Mutations in a nanobody against a Bacillaceae glutamate ligase domain-containing protein

A loop glutamate, met by a cluster of binder arginines, marks the site on the target, a glutamate ligase domain-containing protein from Bacillaceae. No experimental affinity data underlie what follows: structures and outcomes alike are computed predictions.

Target sequence: MFKHGAGANQVIHVFGFRGSRDPSKRKAMMDKSAKVSDYYILTLDDLNNSTMSEMEETLNEFHQNYGKGEVIYDRTKAIERAIEFAEDGDWVVITGKGHESYKEEFELGTSNDLETVKLLRDRVREVSRTS

Starting nanobody: QVQLQESGGGLVQAGGSLRLSCAASGRTDSLGIVGWFRQAPGKEREFVATVRLRRGKTVYADFVKGRFTLSRDNAKNMVYLQMNSLKPEDTAVYYCGAGENGGNPFDVEKYDYWGQGTQVTVSS

Folding the sequences together gives this model.
């Protein structure tokens, strides 16, 4: 019978790249994520002067090169995935925006990362505890 | 102290389906993840899919999402990989791997225990 073992702390890192930022910083961000986290979810940050297609392609290129995570373009869905995947004792670390309002519209309709997390926690409280 | 045994491999035509099983025995109460990797001749072992045992959450490699489904039966210590819409490039030996206390599902080095593998061959 599979049972819950001793607690293991995974760090799940949700982040993206700001558009029009020096691309050389992006590799450094990926390398830092690899040092401090076990699993990444690459998502959108501010596009600024980049197009959506350009940033999506950039995320996919980095994902292909690093390979130890997921790409989910919609930032609110990326956060949702991270929270759903996490177990007790894990950390979900969301970086790049802090308290800043989103400049893009995302599926959950929220305005920032804190609001997104709050919405997702409220939805979990409404669901049965059978899982 | 954990033993893993794969079964369900075989020869199938492209577009067909197979269901792989991984039976775990021994000291399974400390396992945190169970997953599937595959290895084609001349290539390194490649992540396919894994499940975190406590909550049953799954992650899939990009190339198999939508075609493969991973499930588990905790009472029987079984993990299953349903493989649909098989392609010749899915031909490989499929290995069940397990790790204690969780870990990065994509990192082959986090899996401490391995089965002997089961061959999947997809003909065109």
């Amino acid at each position: 019978m599979f049972k819950h073992g001793a607690g293991a702390n995974q760090v799940i890192h949700v982040f993206g790249f700001r558009g029009s930022r020096d691309p050389s910083k992006r590799k450094a961000m990926m390398d830092k994520s690899a040092k401090v986290s076990d699993y990444y979810i690459l998502t959108l940050d501010d596009l600024n002067n980049s197009t959506m297609s350009e940033m999506e392609e950039t995320l996919n290129e980095f994902h292909q090169n690093y390979g130890k995570g997921e790409v989910i373009y919609d930032r609110t869905k990326a956060i949702e995935r991270a929270i759903e995947f996490a177990e007790d004792g894990d950390w979900v670390v969301i970086t790049g925006k802090g308290h800043e309002s989103y400049k893009e519209e995302f599926e959950l309709g929220t305005s920032n990362d804190l609001e997104t997390v709050k919405l997702l926690r409220d939805r979990v409280r409404e669901v049965s505890r059978t899982s | 102290q954990v033993q893993l045994q794969e079964s369900g491999g075989g020869l199938v035509q492209a577009g067909g389906s197979l269901r792989l099983s991984c039976a775990a025995s021994g000291r399974t109460d400390s396992l945190g993840i169970v997953g599937w990797f595959r290895q084609a001749p001349g290539k390194e072992r490649e992540f396919v899919a894994t499940v975190r045992l406590r909550r049953g959450k799954t992650v899939y490699a990009d190339f198999v999402k939508g075609r493969f489904t991973l499930s588990r039966d905790n009472a029987k210590n079984m993990v299953y990989l349903q493989m649909n819409s098989l392609k010749p490039e899915d031909t490989a030996v499929y290995y069940c791997g397990a790790g204690e206390n969780g870990g990065n599902p994509f990192d082959v080095e986090k899996y401490d225990y391995w089965g002997q593998g089961t061959q999947v061959t997809v003909s065109s």

Numbering is sequential along each chain, not by an antibody scheme. At the start, the binder's CDR2 loop faces that glutamate, Glu87, and the target's helical Phe85. CDR3 lies against target Gln10, Tyr39 and Lys68, and CDR1 against the target's N-terminus. Each step mutates the running best, initially the starting nanobody. Mutated residues always belong to the binder.

Step 1 puts glutamine in place of both Arg52 and Gly102. Arg52 forms salt bridges with target Glu87 and Asp90 and hydrogen bonds with Gln10 and the Phe85 backbone, while Gly102 grazes target Ala8. With these mutations, the complex is predicted to form far less readily. No reliable pose emerges. Lost charge pairing is a plausible cause, though the mutations cannot be separated here.

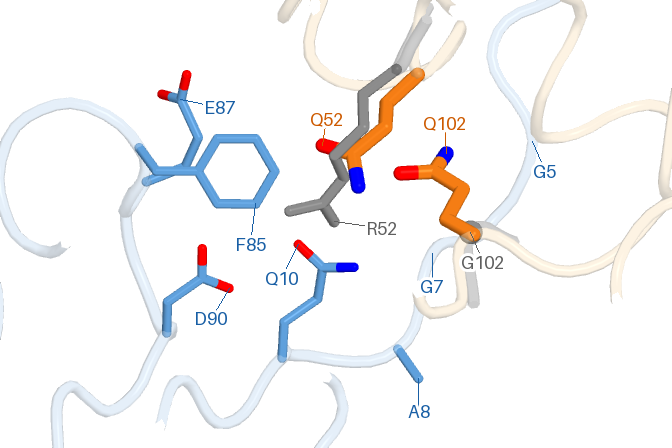
Glutamine in place of Arg52 and Gly102 near target Ala8, Gln10, Phe85, Glu87 and Asp90, with old side chains gray, new ones orange and target residues blue. These views use one predicted model apiece and draw its polar contacts as dashes; the text follows the consensus of the predictions, so the two can differ.

Step 2 puts proline in place of Glu100, a CDR3 residue with no lasting target contact. Against the running best, the predicted binding advantage goes to the variant, which is carried forward. Proline makes no steady contact either, so contacts do not explain the gain. It may stiffen the loop, or help by removing a negative charge near an acidic site.

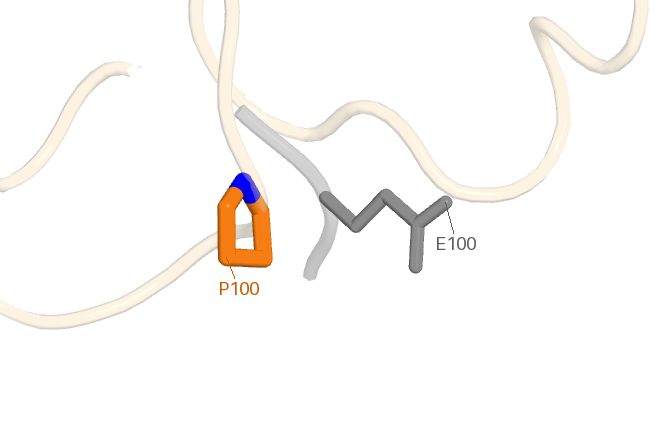
Proline in place of Glu100, with no target residue near enough to draw.

Step 3 tries serine in place of Asn101 and glycine in place of Asn104. Asn101 hydrogen-bonds to target Glu87, and Asn104 to the backbones of target Asp38 and Lys68. Set against the running best, the variant has inferior modelled binding. Ser101 only brushes target Ala8, and Gly104 bonds to Asp38 through its backbone. Lost polar contacts may outweigh those gained at the target's N-terminus.

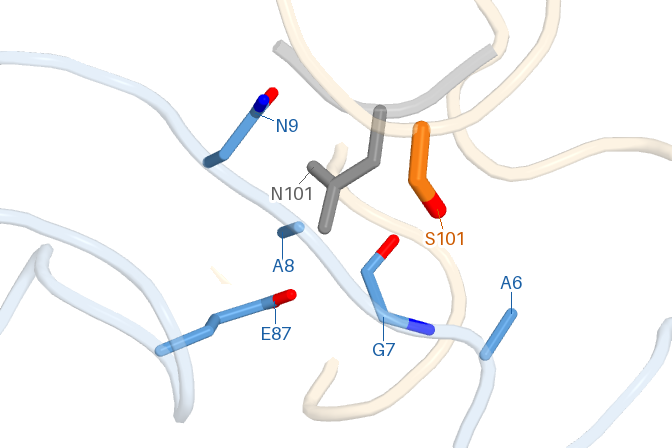
Serine in place of Asn101, near target Ala8, Asn9 and Glu87.

Step 4 puts histidine in place of Gly103, whose backbone hydrogen-bonds to target Gln10. The computed outcome for engagement of the target is a loss. Histidine only skims Gln10, and the bond is gone. This CDR3 position probably needs glycine's small size or flexibility to bring its backbone close.

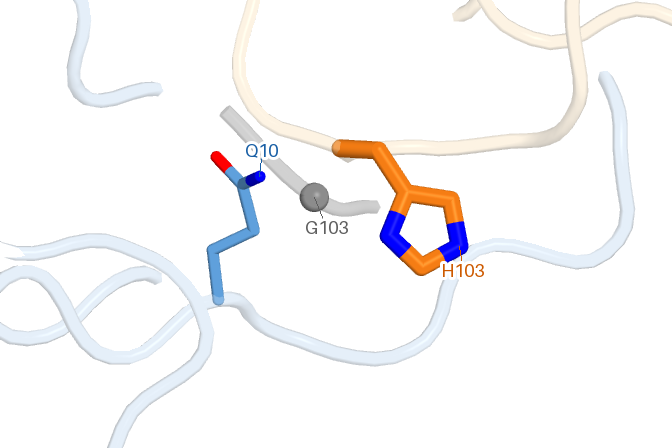
Histidine in place of Gly103, beside target Gln10.

Step 5 tests isoleucine in place of Arg52, the CDR2 residue that bridges target Glu87 and Asp90 and rests on Gln10 and Phe85. If the binder takes this mutation, the complex is expected to form far less readily. The variant has no dependable pose. Isoleucine offers hydrophobic bulk and glutamine offered hydrogen bonding, but neither has the reach or positive charge that this acidic patch seems to need.

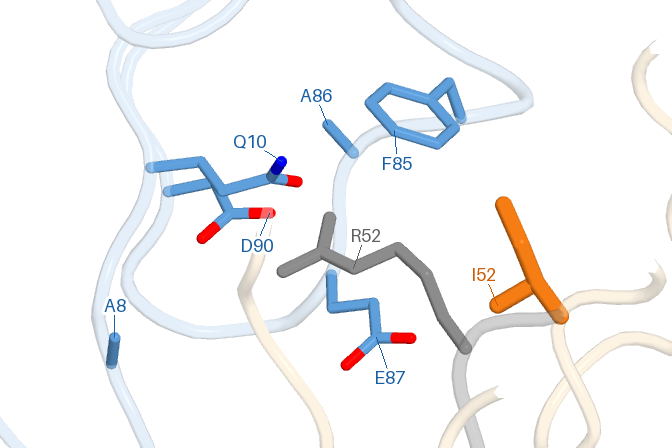
Isoleucine in place of Arg52, near target Gln10, Phe85, Glu87 and Asp90.

Step 6 puts isoleucine in place of Pro105, which rests on target Tyr39, and alanine in place of Val108, which has no steady partner. In predicted binding, the variant has the advantage and becomes the running best. Ile105 still lies against Tyr39 and Ala108 stays clear of the target, while binder Arg52 loses its bond to Gln10 and binder Asn104 its hold on Asp38. Isoleucine may suit the aromatic surface better, but neither mutation is tested alone.

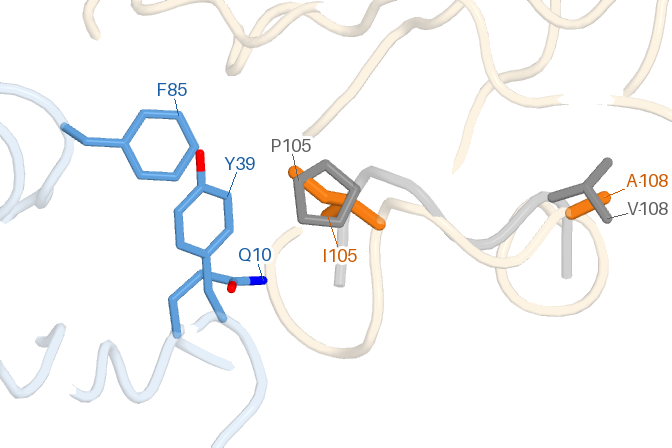
Isoleucine in place of Pro105 and alanine in place of Val108, with target Gln10, Tyr39 and Phe85.

Step 7 combines glycine in place of Arg54 with asparagine in place of Phe106. Arg54 touches target Glu87 and bonds to the Asp88 backbone, while Phe106 covers target Tyr39, Lys68 and Gly69. Beside the running best, the variant's computed binding is far inferior. It cannot be placed with confidence. Both CDR2 and CDR3 give up a large contacting side chain, and either loss could be responsible.

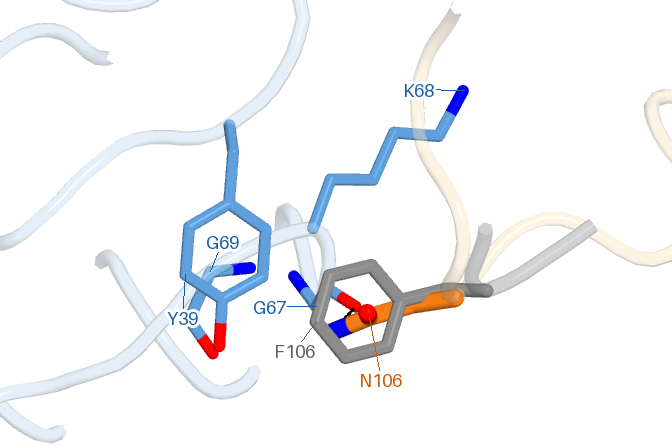
Asparagine in place of Phe106, near target Tyr39, Lys68 and Gly69.

Step 8 puts phenylalanine in place of Val59 and glutamate in place of Gly103. Val59 nestles against target Tyr39, Glu70 and Phe85, and Gly103 bonds to target Gln10. The predicted result for engagement is a large loss. No convincing pose is found. The ring may crowd a space sized for valine, and glutamate may disturb the loop or repel target Asp38.

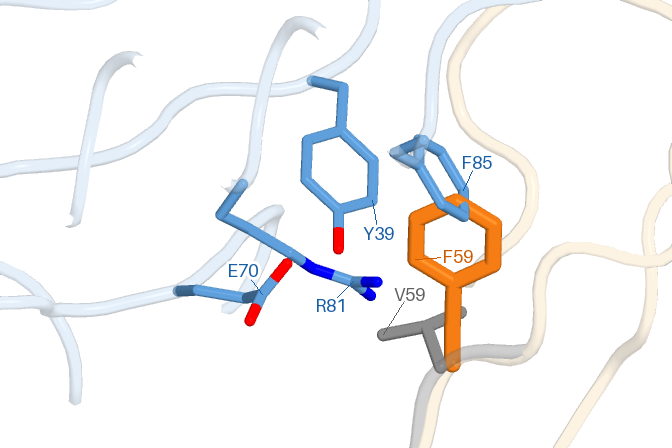
Phenylalanine in place of Val59, among target Tyr39, Glu70, Arg81 and Phe85.

Step 9 tries asparagine in place of Lys57, which lies along target Glu84 and Phe85, and arginine in place of Gly103, the partner of target Gln10. So mutated, the binder is predicted to form its complex less readily. Asn57 bonds to the Glu84 backbone and Arg103 gains a salt bridge with target Asp38, but binder Gly102 loses its backbone bond to Ala8 and binder Ile105 leaves Tyr39. As with histidine, a side chain at 103 seems to unsettle the fit, although Asn57 may contribute.

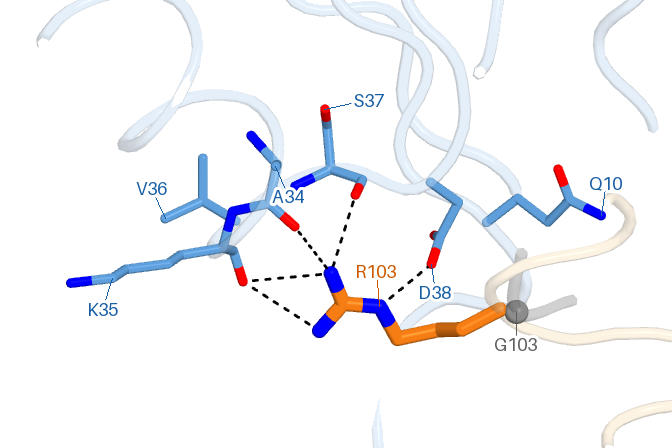
Arginine in place of Gly103, near target Gln10 and Asp38.

Step 10 puts alanine in place of Leu53, a CDR2 residue in faint contact with target Glu87. Modelled binding is about tied, and the running best stays. Alanine grazes target Phe2 and Glu87, and binder Arg54 gains a backbone bond to Glu87. The leucine side chain appears to add little.

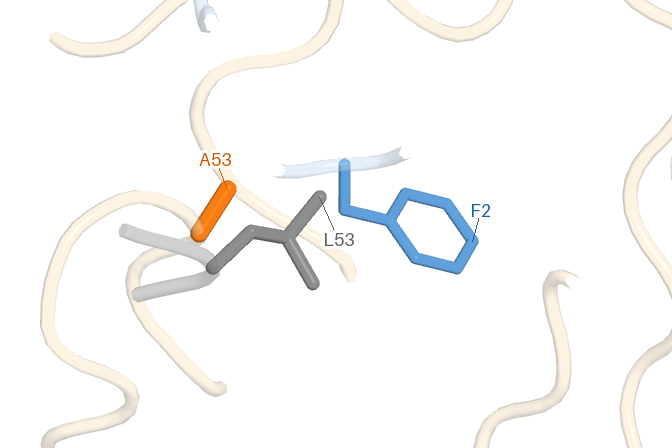
Alanine in place of Leu53, near target Phe2.

Step 11 tests aspartate in place of Phe106, whose ring sits against target Tyr39, Lys68 and Gly69. Compared with the running best, the variant shows far inferior predicted binding. It has no trustworthy pose. Although Lys68 could pair with an acid, this patch seems to need a broad nonpolar face, which could also account for step 7.

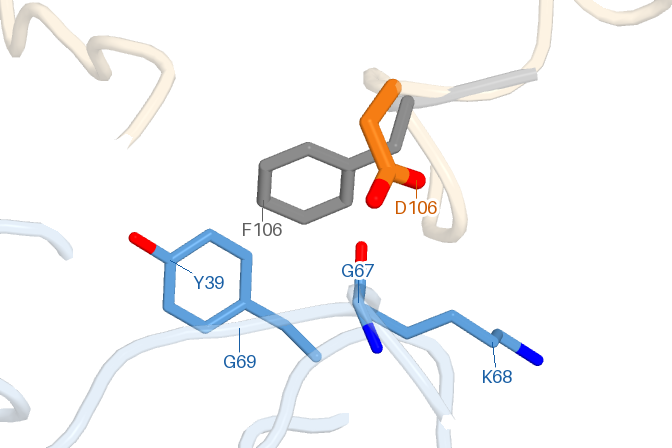
Aspartate in place of Phe106, near target Tyr39, Lys68 and Gly69.

Step 12 puts glycine in place of Lys57 and serine in place of Asn104. Lys57 leans on target Glu84 and Phe85, and Asn104 on target Lys68. The computed outcome for engagement is an improvement, and both mutations are kept. The smaller residues touch the target only lightly, but binder Arg55 gains a backbone bond to Glu87 and binder Asp107 a salt bridge with Lys68. Trimming one or both side chains may let their neighbours settle closer.

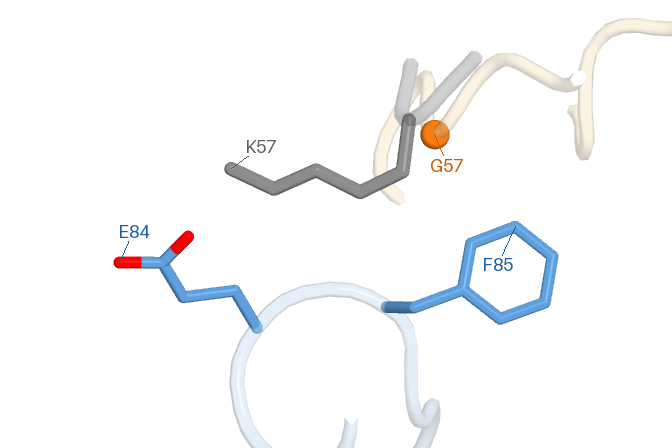
Glycine in place of Lys57, beside target Glu84 and Phe85.

Step 13 puts lysine in place of Arg54, which now rests on target Glu87. With this mutation, the complex is expected to form about as readily, so arginine stays. Lysine touches target His4 and Glu87 and forms a salt bridge with Asp88. Either long, positive side chain seems to suit this acidic loop.

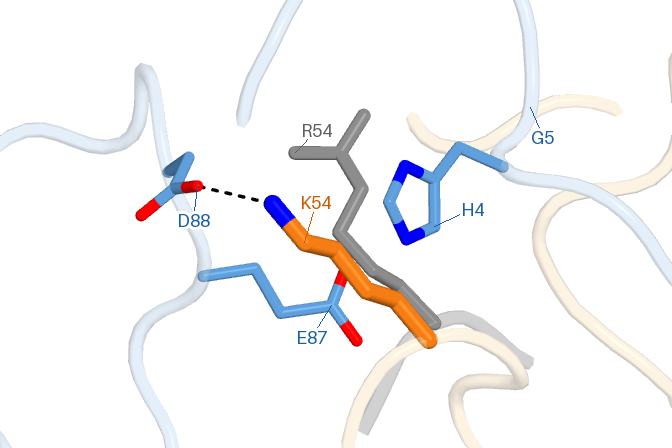
Lysine in place of Arg54, near target His4, Glu87 and Asp88.

Step 14 tries histidine in place of Ser30, a CDR1 residue without a regular target partner. Predicted binding is roughly a tie, and the running best stands. Histidine just reaches target Gly5 and Ala6, probably too lightly to matter.

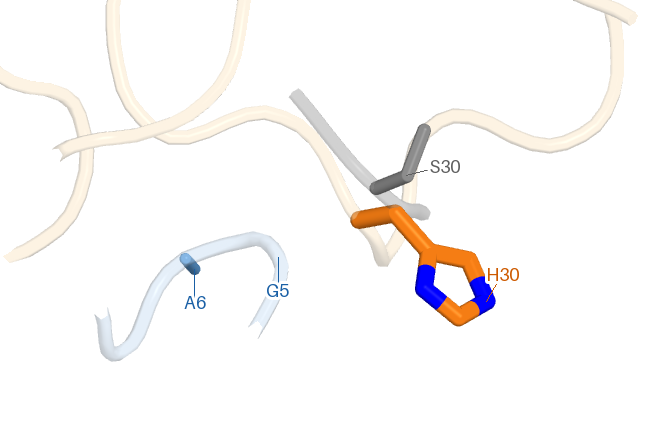
Histidine in place of Ser30, near target Gly5 and Ala6.

Step 15 puts asparagine in place of Asp107, which forms a salt bridge with target Lys68. Set against the running best, the variant is nearly indistinguishable in modelled binding and is not adopted. Asparagine holds no steady contact. The bridge therefore seems to be worth little, as is common for surface ion pairs, and is unlikely to explain step 12.

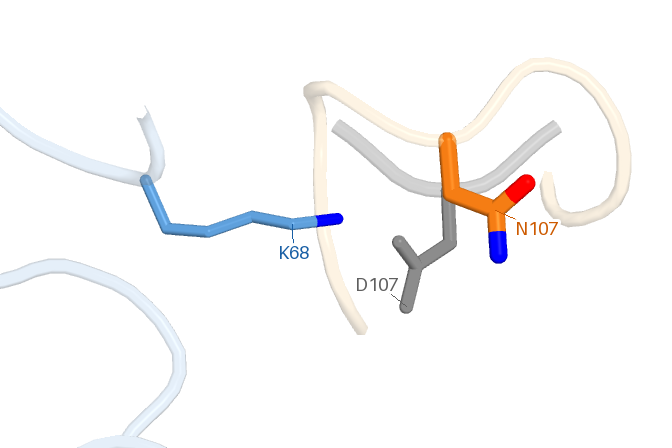
Asparagine in place of Asp107, near target Lys68.

Step 16 puts alanine in place of Ile33, a CDR1 residue with no persistent target contact. The predicted effect on engagement is an improvement, and the variant becomes the running best. Alanine makes no steady contact either, but the pose shifts. Binder Arg52 bonds to the backbone of target Ala8, binder Pro100 meets Ala8 and binder Val59 meets Glu70, while binder Asn101 loses a backbone bond to Gln10. The benefit is probably indirect, with a smaller side chain letting the loops reseat.

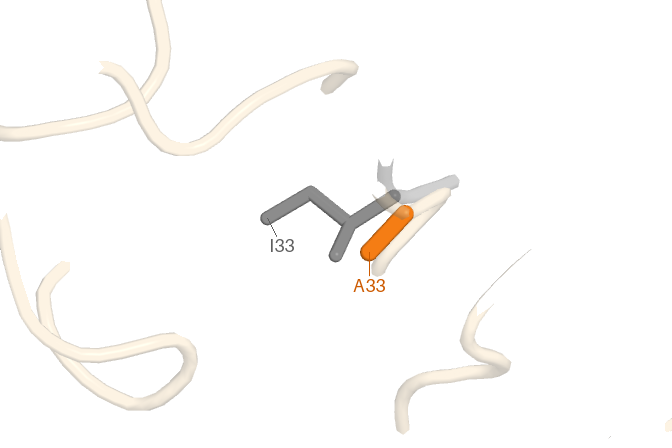
Alanine in place of Ile33, with no target residue near enough to draw.

Step 17 tests tryptophan in place of Arg55. This CDR2 arginine hydrogen-bonds to the backbone of target Ala86, and lies against Glu87 while bonding to it through its own backbone. With tryptophan there, the complex is predicted to form far less readily, and the running best is retained. No reliable pose results. A bulky neutral ring probably cannot replace a flexible, positive hydrogen-bond donor at this acidic loop.

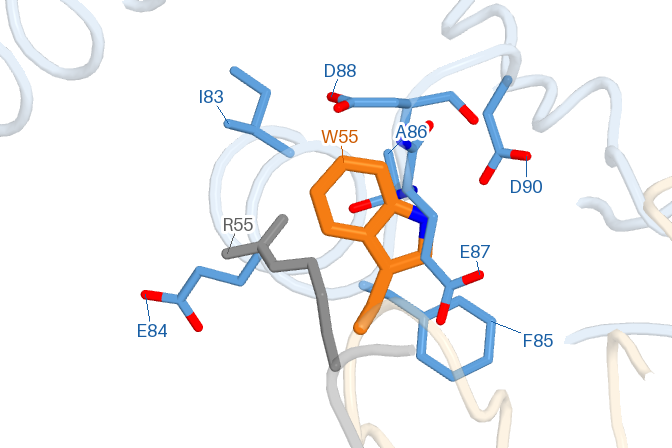
Tryptophan in place of Arg55, near target Ala86, Glu87 and Asp88.

The best design overall is that of step 16, which is predicted to bind far better than the start. It carries Ala33, Gly57, Pro100, Ser104, Ile105 and Ala108.

Final nanobody: QVQLQESGGGLVQAGGSLRLSCAASGRTDSLGAVGWFRQAPGKEREFVATVRLRRGGTVYADFVKGRFTLSRDNAKNMVYLQMNSLKPEDTAVYYCGAGPNGGSIFDAEKYDYWGQGTQVTVSS

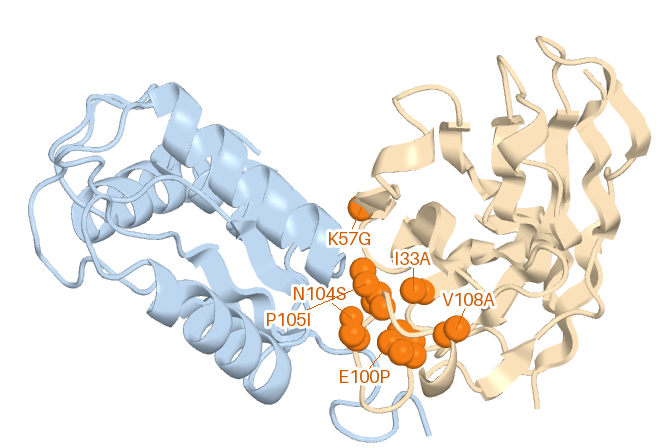
The final complex, with the target pale blue, the binder pale orange and side chains that differ from the start as orange spheres.

Against this target, the predictions favor a positively charged CDR2 facing the acidic loop of Glu87, Asp88 and Asp90. That means arginine at binder positions 52 and 55, and arginine or lysine at 54. They also favor nonpolar cover for the target's aromatic residues, with binder Val59 and Ile105 against Tyr39 and Phe85, and the ring of binder Phe106 against Tyr39, Lys68 and Gly69. Glycine is preferred at binder position 103, where the backbone bonds to target Gln10.

Around these anchors, the predicted gains come largely from residues with little direct contact: alanine at 33 and proline at 100 individually, and Gly57 with Ser104 as a pair. Ile105 and Ala108 are likewise supported only together, while positions 30, 53 and 107 tolerate the mutations tried. The predictions argue against neutral replacements for Arg52 or Arg55, a small polar residue at 106, and a large side chain at 103, even one that adds a salt bridge. Extra bulk at 59 is also suspect, although it is never tested alone.